The target is a chagasin domain-containing protein (proteinase inhibitor I42) from Pseudomonadota: MANERATMNFQPAIGEQIVVELPATPGAGVVWSVPPAPAGCTITQIDSKPDNTGIGGTTLQRFTVSCGKPGQIQLRFELKRPWEDTVRAVQPVTIDVK

The starting binder is a nanobody: QVQLVESGGGLAKPGGSLRLSCVATGTLSSNHIMGWYRQAPGKDRELVAEITRSGSTVYADSVKGRFTISRDDAKNAVYLQMSDLKSEDTAVYYCNILKRISGIPGRGGRFYWGQGTRVTVSS

Predicted complex (target, then binder):
Amino acid sequence: MANERATMNFQPAIGEQIVVELPATPGAGVVWSVPPAPAGCTITQIDSKPDNTGIGGTTLQRFTVSCGKPGQIQLRFELKRPWEDTVRAVQPVTIDVK
Amino acid sequence: QVQLVESGGGLAKPGGSLRLSCVATGTLSSNHIMGWYRQAPGKDRELVAEITRSGSTVYADSVKGRFTISRDDAKNAVYLQMSDLKSEDTAVYYCNILKRISGIPGRGGRFYWGQGTRVTVSS
Repeated sequence: MANERATMNFQPAIGEQIVVELPATPGAGVVWSVPPAPAGCTITQIDSKPDNTGIGGTTLQRFTVSCGKPGQIQLRFELKRPWEDTVRAVQPVTIDVK
Repeated sequence: QVQLVESGGGLAKPGGSLRLSCVATGTLSSNHIMGWYRQAPGKDRELVAEITRSGSTVYADSVKGRFTISRDDAKNAVYLQMSDLKSEDTAVYYCNILKRISGIPGRGGRFYWGQGTRVTVSS
């Protein structure tokens, strides 16, 4: 059921922000959720909620991630309707903080 | 690295105008996006406007019709013309570049931020 996308890989410095840009269809109620931030990391949705004036339109959601310690971190963003349990897609992200 | 230098903030009265400027130095991707964000006390940083290299723009609903973003590719500069200012426009305004890693939208990138310039709108 869930469509797993190819892993995004980032190699930021300590404290440097990376941006994960993900397409969503908010007109259909389908949006990406933020995963729980690992210790030492902050994950924030920067843009406002996706705006969509048309049925089935696509917008980009943007999430920043920054981490204060070196190490490898793996995140999984999930695409779903917030009121449903069914995950429609997964975006794995690997962050190797130097 | 990309470095951003902002100017143009200050104090304005309701209904007034300000123009923010930002000049970027460093290496930019072919499909970068320049923009302006703002952060009011106690609120999250929010998008105000952005402009692509081709000139396509996006505006927050709260500023549509009042603010205009533009860019000057020769100077690697982005501008925000702010008109009909309201007290709710009071915030620190940040110049921003999204440098895309692959140049392909939806793949990811890095944000670069200026240090911010304060805009205060009060009577």

The site spans target strand residues M8 to F10, Q17 to E21, L60, R62 and T64, with neighboring loops that include P12, E16 and I46 to K49. Numbering is sequential along each chain, without an antibody scheme. All structures and effects are computed, with no experiment behind them.

The first mutant, P105G+R110L+F111V, alters CDR3 in a starting design that has no reliable docking position. The result: a far better predicted binder, which becomes the working design. V111 pairs its backbone with target Q17 and packs against Q17 and V19, L110 rests on target P12 and I18, and G105 grazes A6 to M8. Leucine plausibly suits that nonpolar patch better than arginine, though the changes share the credit.

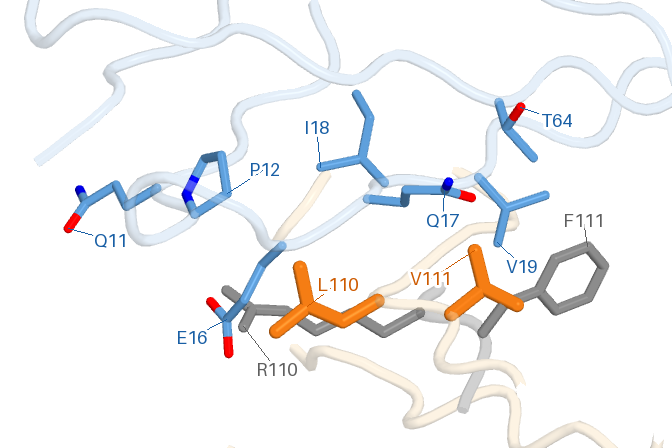
F111V and R110L near target P12, Q17, I18 and V19, with old side chains gray, new ones orange and target residues blue. The close-ups each come from a single predicted structure, whose polar contacts are dashed; the discussion ignores those that don't recur across predictions.

In E50S+L98I+G109D, the binder's CDR2 residue E50 starts with salt bridges to target K49 and R62, while in CDR3, L98 packs on target V19 and G109 pairs backbones with it. Predicted binding gets far worse, and the binder no longer docks convincingly. Losing the charge pairing or crowding position 109 could each be responsible.

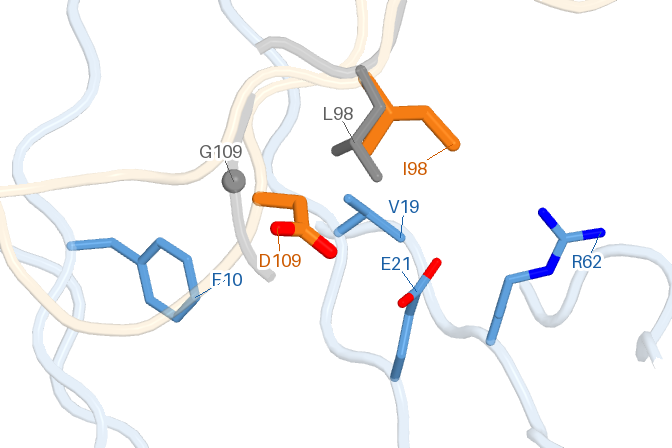
G109D and L98I, laid onto the earlier pose, near target V19, E21 and R62.

I101K+R107H+G109A replaces I101, which brushes target F10; G109; and R107, which pairs backbones with target E21, packs on E21 and L60, and forms a salt bridge with D51. Applied to the working design, it strongly disfavors predicted binding. The backbone bonds survive, but H107 loses arginine's side-chain contacts, K101 only grazes target Q11, and binder L98 and L110 come away from V19 and I18. Backbone pairing alone seems insufficient.

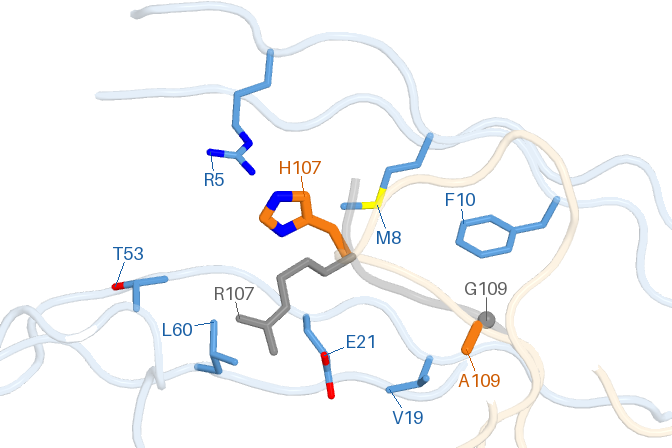
R107H and G109A near target V19, E21 and L60.

L98H+I101D+R107M alters the residues touching target V19, F10 and E21, respectively. Should the binder carry it, its predicted affinity will fall sharply. No dependable pose remains, perhaps because polar groups now face nonpolar residues and the salt bridge is gone.

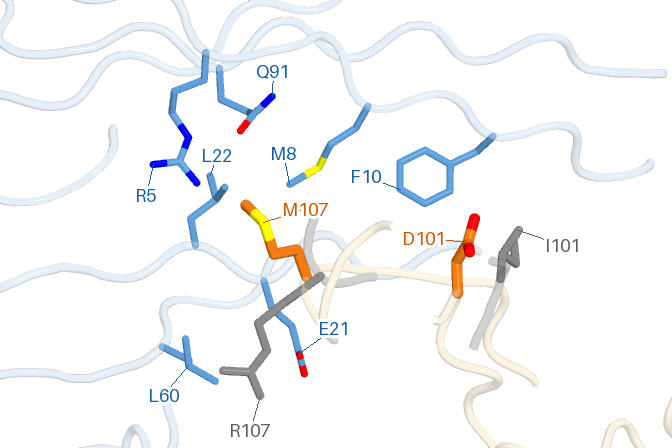
R107M and I101D near target F10, E21 and L60.

I104V+R107I+L110V changes R107 along with I104, which pairs backbones with target N9 and packs on N9 and F10, and L110, which covers P12 and I18. If it goes ahead, the working design is expected to be much the better binder. V104 touches only N9, I107 only E21, and V110 shifts to E16. The shorter side chains probably cannot reach the nonpolar surface.

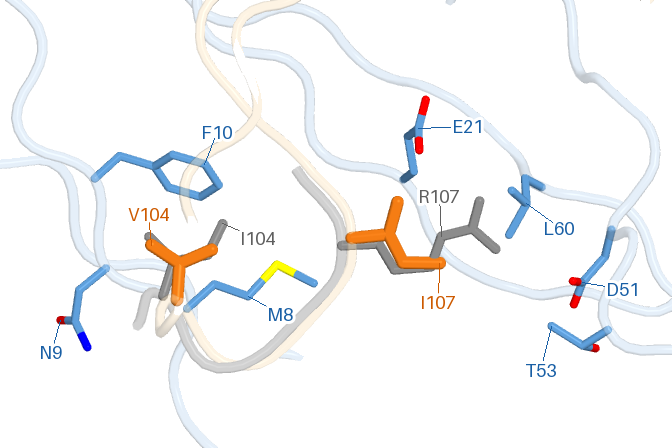
R107I and I104V near target N9, F10, E21 and L60.

R100H replaces a CDR3 arginine that forms a salt bridge with target E21 but lies near the like-charged K49. The prediction: a worse binder. H100 makes no lasting contact, and although binder I104 gains target M8, L47 and L110 lose target D47 and I18. Relieving the repulsion apparently does not repay giving up E21.

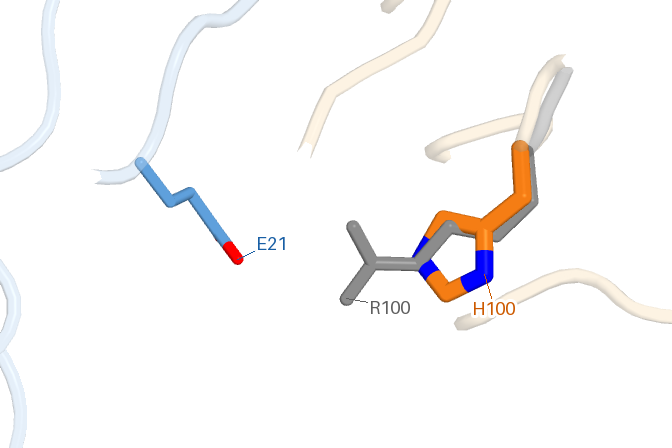
R100H beside target E21.

R100Y+V111L changes that same arginine and the valine lying on target Q17 and V19. Here predicted binding gets better, and this mutant becomes the working design. Y100 hydrogen-bonds to target E21 and packs against it, while L111 keeps the Q17 backbone bond and V19 packing. Binder R107 lets go of target D51 and L60. Tyrosine may help by holding E21 without a positive charge near K49, but neither change is tested alone.

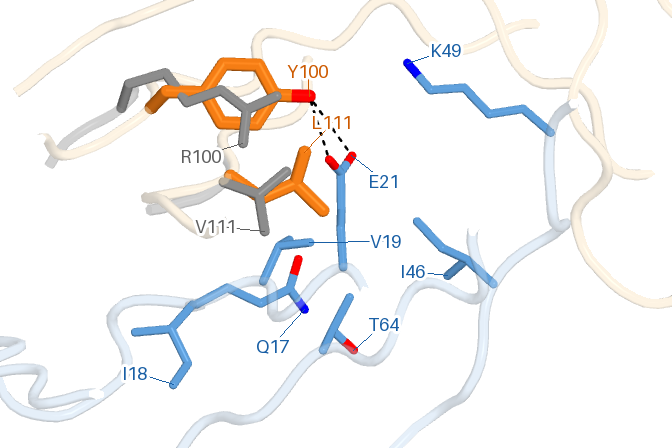
V111L and R100Y near target Q17, V19, E21 and K49.

L98Y+R107L replaces the leucine on target V19 and the arginine that now forms a salt bridge with E21, close to K49. In the working design, the pair disfavors modelled binding. Y98 adds a hydrogen bond to E21 and L107 reaches L60, but the salt bridge goes, and binder framework residues Y37 and L47 lose target R62 and D47. Those losses may outweigh the gains.

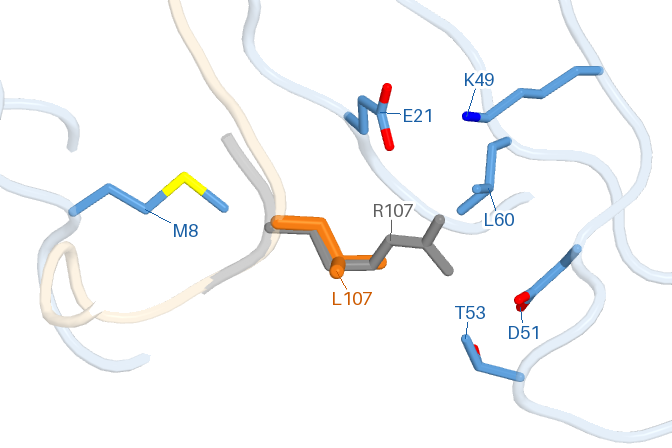
R107L near target E21, K49 and L60.

G108I puts a side chain where glycine just skims target M8, F10 and V19. With it, the binder's predicted affinity will drop steeply. I108 and L110 pack on F10, yet R107 loses its salt bridge to E21. The added bulk probably distorts the loop.

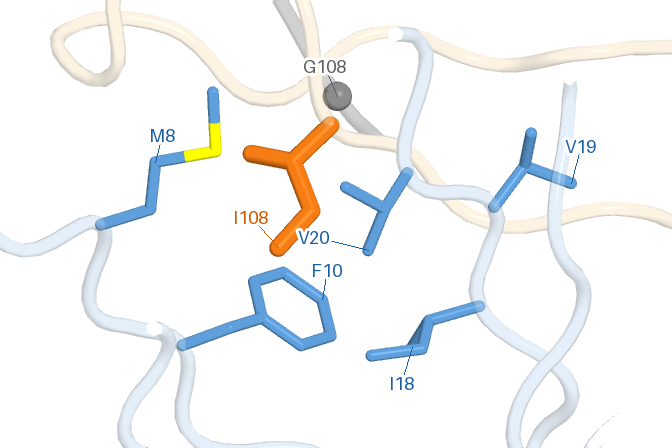
G108I among target M8, F10 and V19.

I104V+G109L+Y112E alters binder residues that hold target N9 and F10, pair with V19, and hydrogen-bond to E16, respectively. If it goes ahead, the working design remains the far better predicted binder. The mutant finds no credible pose. Crowding at 109 may contribute, as may placing glutamate beside the acidic E16.

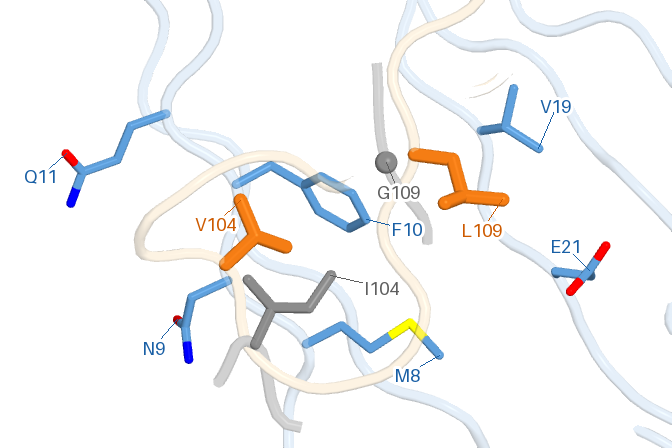
G109L and I104V near target N9, F10 and V19.

G108R returns to the glycine skimming target M8, F10 and V19. The outcome: a far worse predicted binder. R108 packs on M8 and F10 and hydrogen-bonds to the N9 backbone, but binder I104 loses F10. As with isoleucine, a side chain here seems to gain contacts at a neighbor's expense.

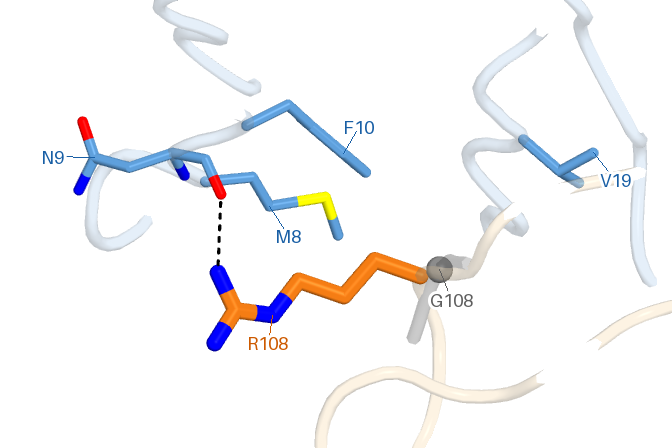
G108R near target M8, N9 and F10.

S30G changes a CDR1 serine with no stable target contact. Computed binding improves, and the mutant becomes the working design. G30 makes no contact either, but binder Y37 now packs on target I46 and hydrogen-bonds to the D47 backbone, and V58 meets target K49. The effect appears indirect, and the contacts do not reveal its cause.

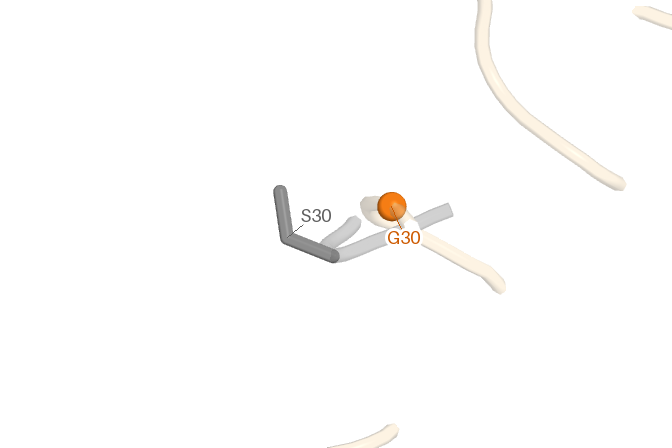
S30G, with no target residue close enough to draw.

G109M+L110V replaces the glycine paired with target V19 and the leucine now lying on E16 and I18. Applied to the working design, it weighs heavily against predicted binding. Docking becomes unreliable, plausibly from too much bulk at 109, too little reach at 110, or both.

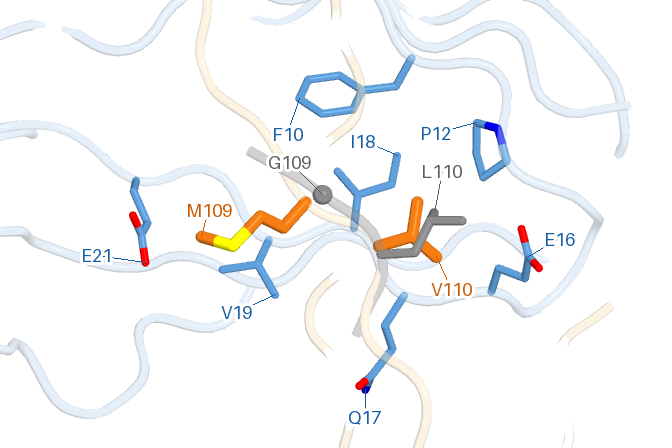
G109M and L110V near target E16, I18 and V19.

L111F enlarges the residue packed on target Q17 and V19. Should the binder carry it, its affinity is expected to fall. F111 keeps those contacts and adds target I46 and T64, but binder Y37 loses I46 and D47, and E50 loses its salt bridge to R62. The ring may push that side of the interface apart.

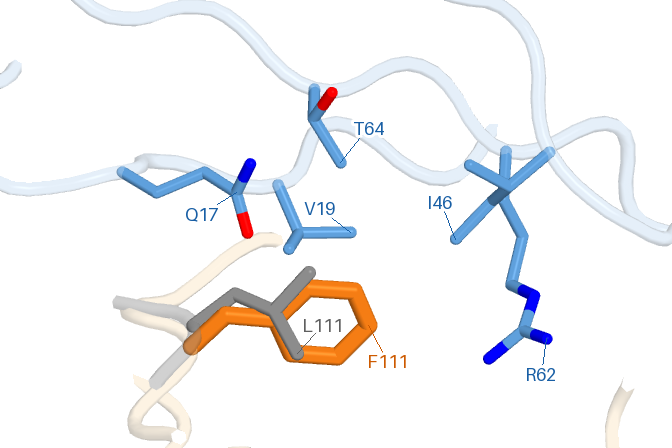
L111F near target Q17, V19, I46 and T64.

G109K changes only the glycine whose backbone pairs with target V19. If it goes ahead, the working design will be the better binder by a wide predicted margin. K109 keeps the pairing and forms a salt bridge with target E21, and R107 regains D51, but Y37 loses I46 and D47, and E50 loses R62. Making room for a side chain probably shifts the binder.

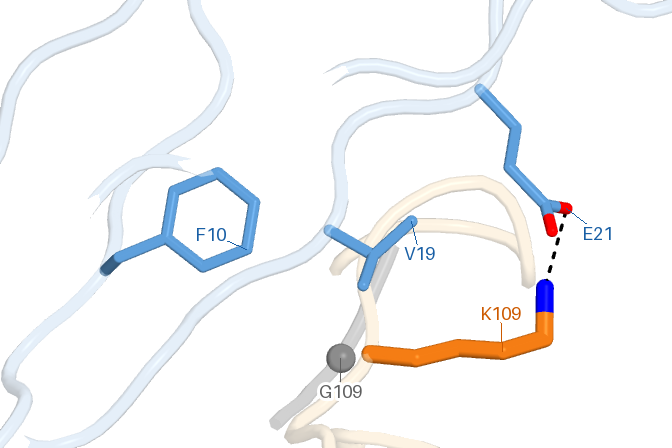
G109K near target F10, V19 and E21.

S102R+I104P replaces a CDR3 serine without lasting contacts and the isoleucine on target M8 and F10. The prediction: a much worse binder. R102 finds no partner, P104 only grazes target A6, and binder Y37 and V58 lose contacts with the target's I46 to K49 loop. Proline likely gives up nonpolar packing and constrains CDR3.

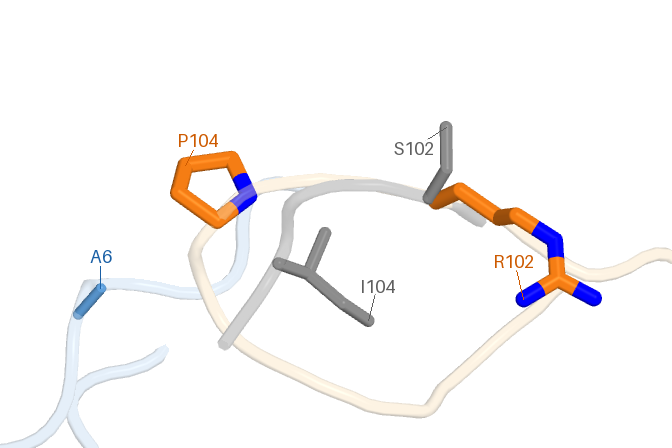
I104P and S102R near target A6, with the old binder laid onto the new pose.

G109N again alters the backbone partner of target V19. Predicted binding gets far worse, with no trustworthy pose. Every replacement tried here, small or large, belongs to a much poorer mutant, suggesting that the position needs glycine's size or backbone freedom.

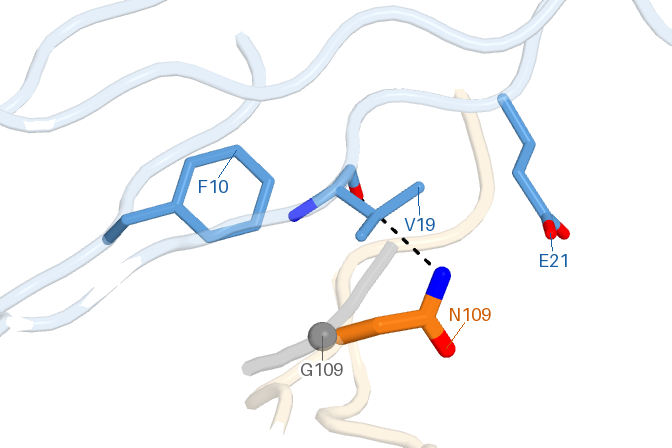
G109N near target F10, V19 and E21.

The best design overall carries S30G+R100Y+P105G+R110L+F111L, and is predicted to bind far better than the start, with a confidently modelled interface: QVQLVESGGGLAKPGGSLRLSCVATGTLSGNHIMGWYRQAPGKDRELVAEITRSGSTVYADSVKGRFTISRDDAKNAVYLQMSDLKSEDTAVYYCNILKYISGIGGRGGLLYWGQGTRVTVSS

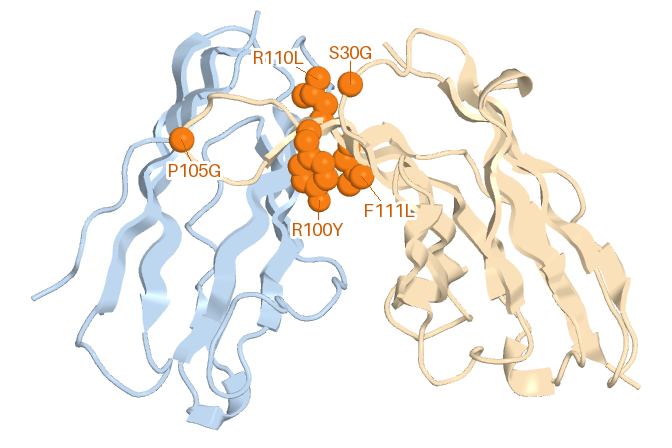
The final complex, with the target pale blue, the binder pale orange and side chains that differ from the start as orange spheres.

The predictions favor a CDR3 that runs along the target's strand, with binder positions 107, 109 and 111 pairing backbones with target E21, V19 and Q17. They favor glycine at 108 and 109, leucine at 98 and 111 against V19, leucine at 110 against I18, and isoleucine at 101 and 104 against F10. Target E21 is best met by Y100 and R107, while binder Y112 and W113 hydrogen-bond to E16 and Q17. Alongside, binder Y37, L47 and V58 hold the target's I46 to K49 loop, and E50 supplies a negative charge for R62. Glycine is also favored at 30, away from the interface.

The predictions argue against side chains at 108 or 109, histidine at 100 and phenylalanine at 111. Less certainly, since these changes come only in combinations, they discourage shortening 104 or 110 and replacing R107. Above all, they disfavor new contacts that cost the binder ones it already has.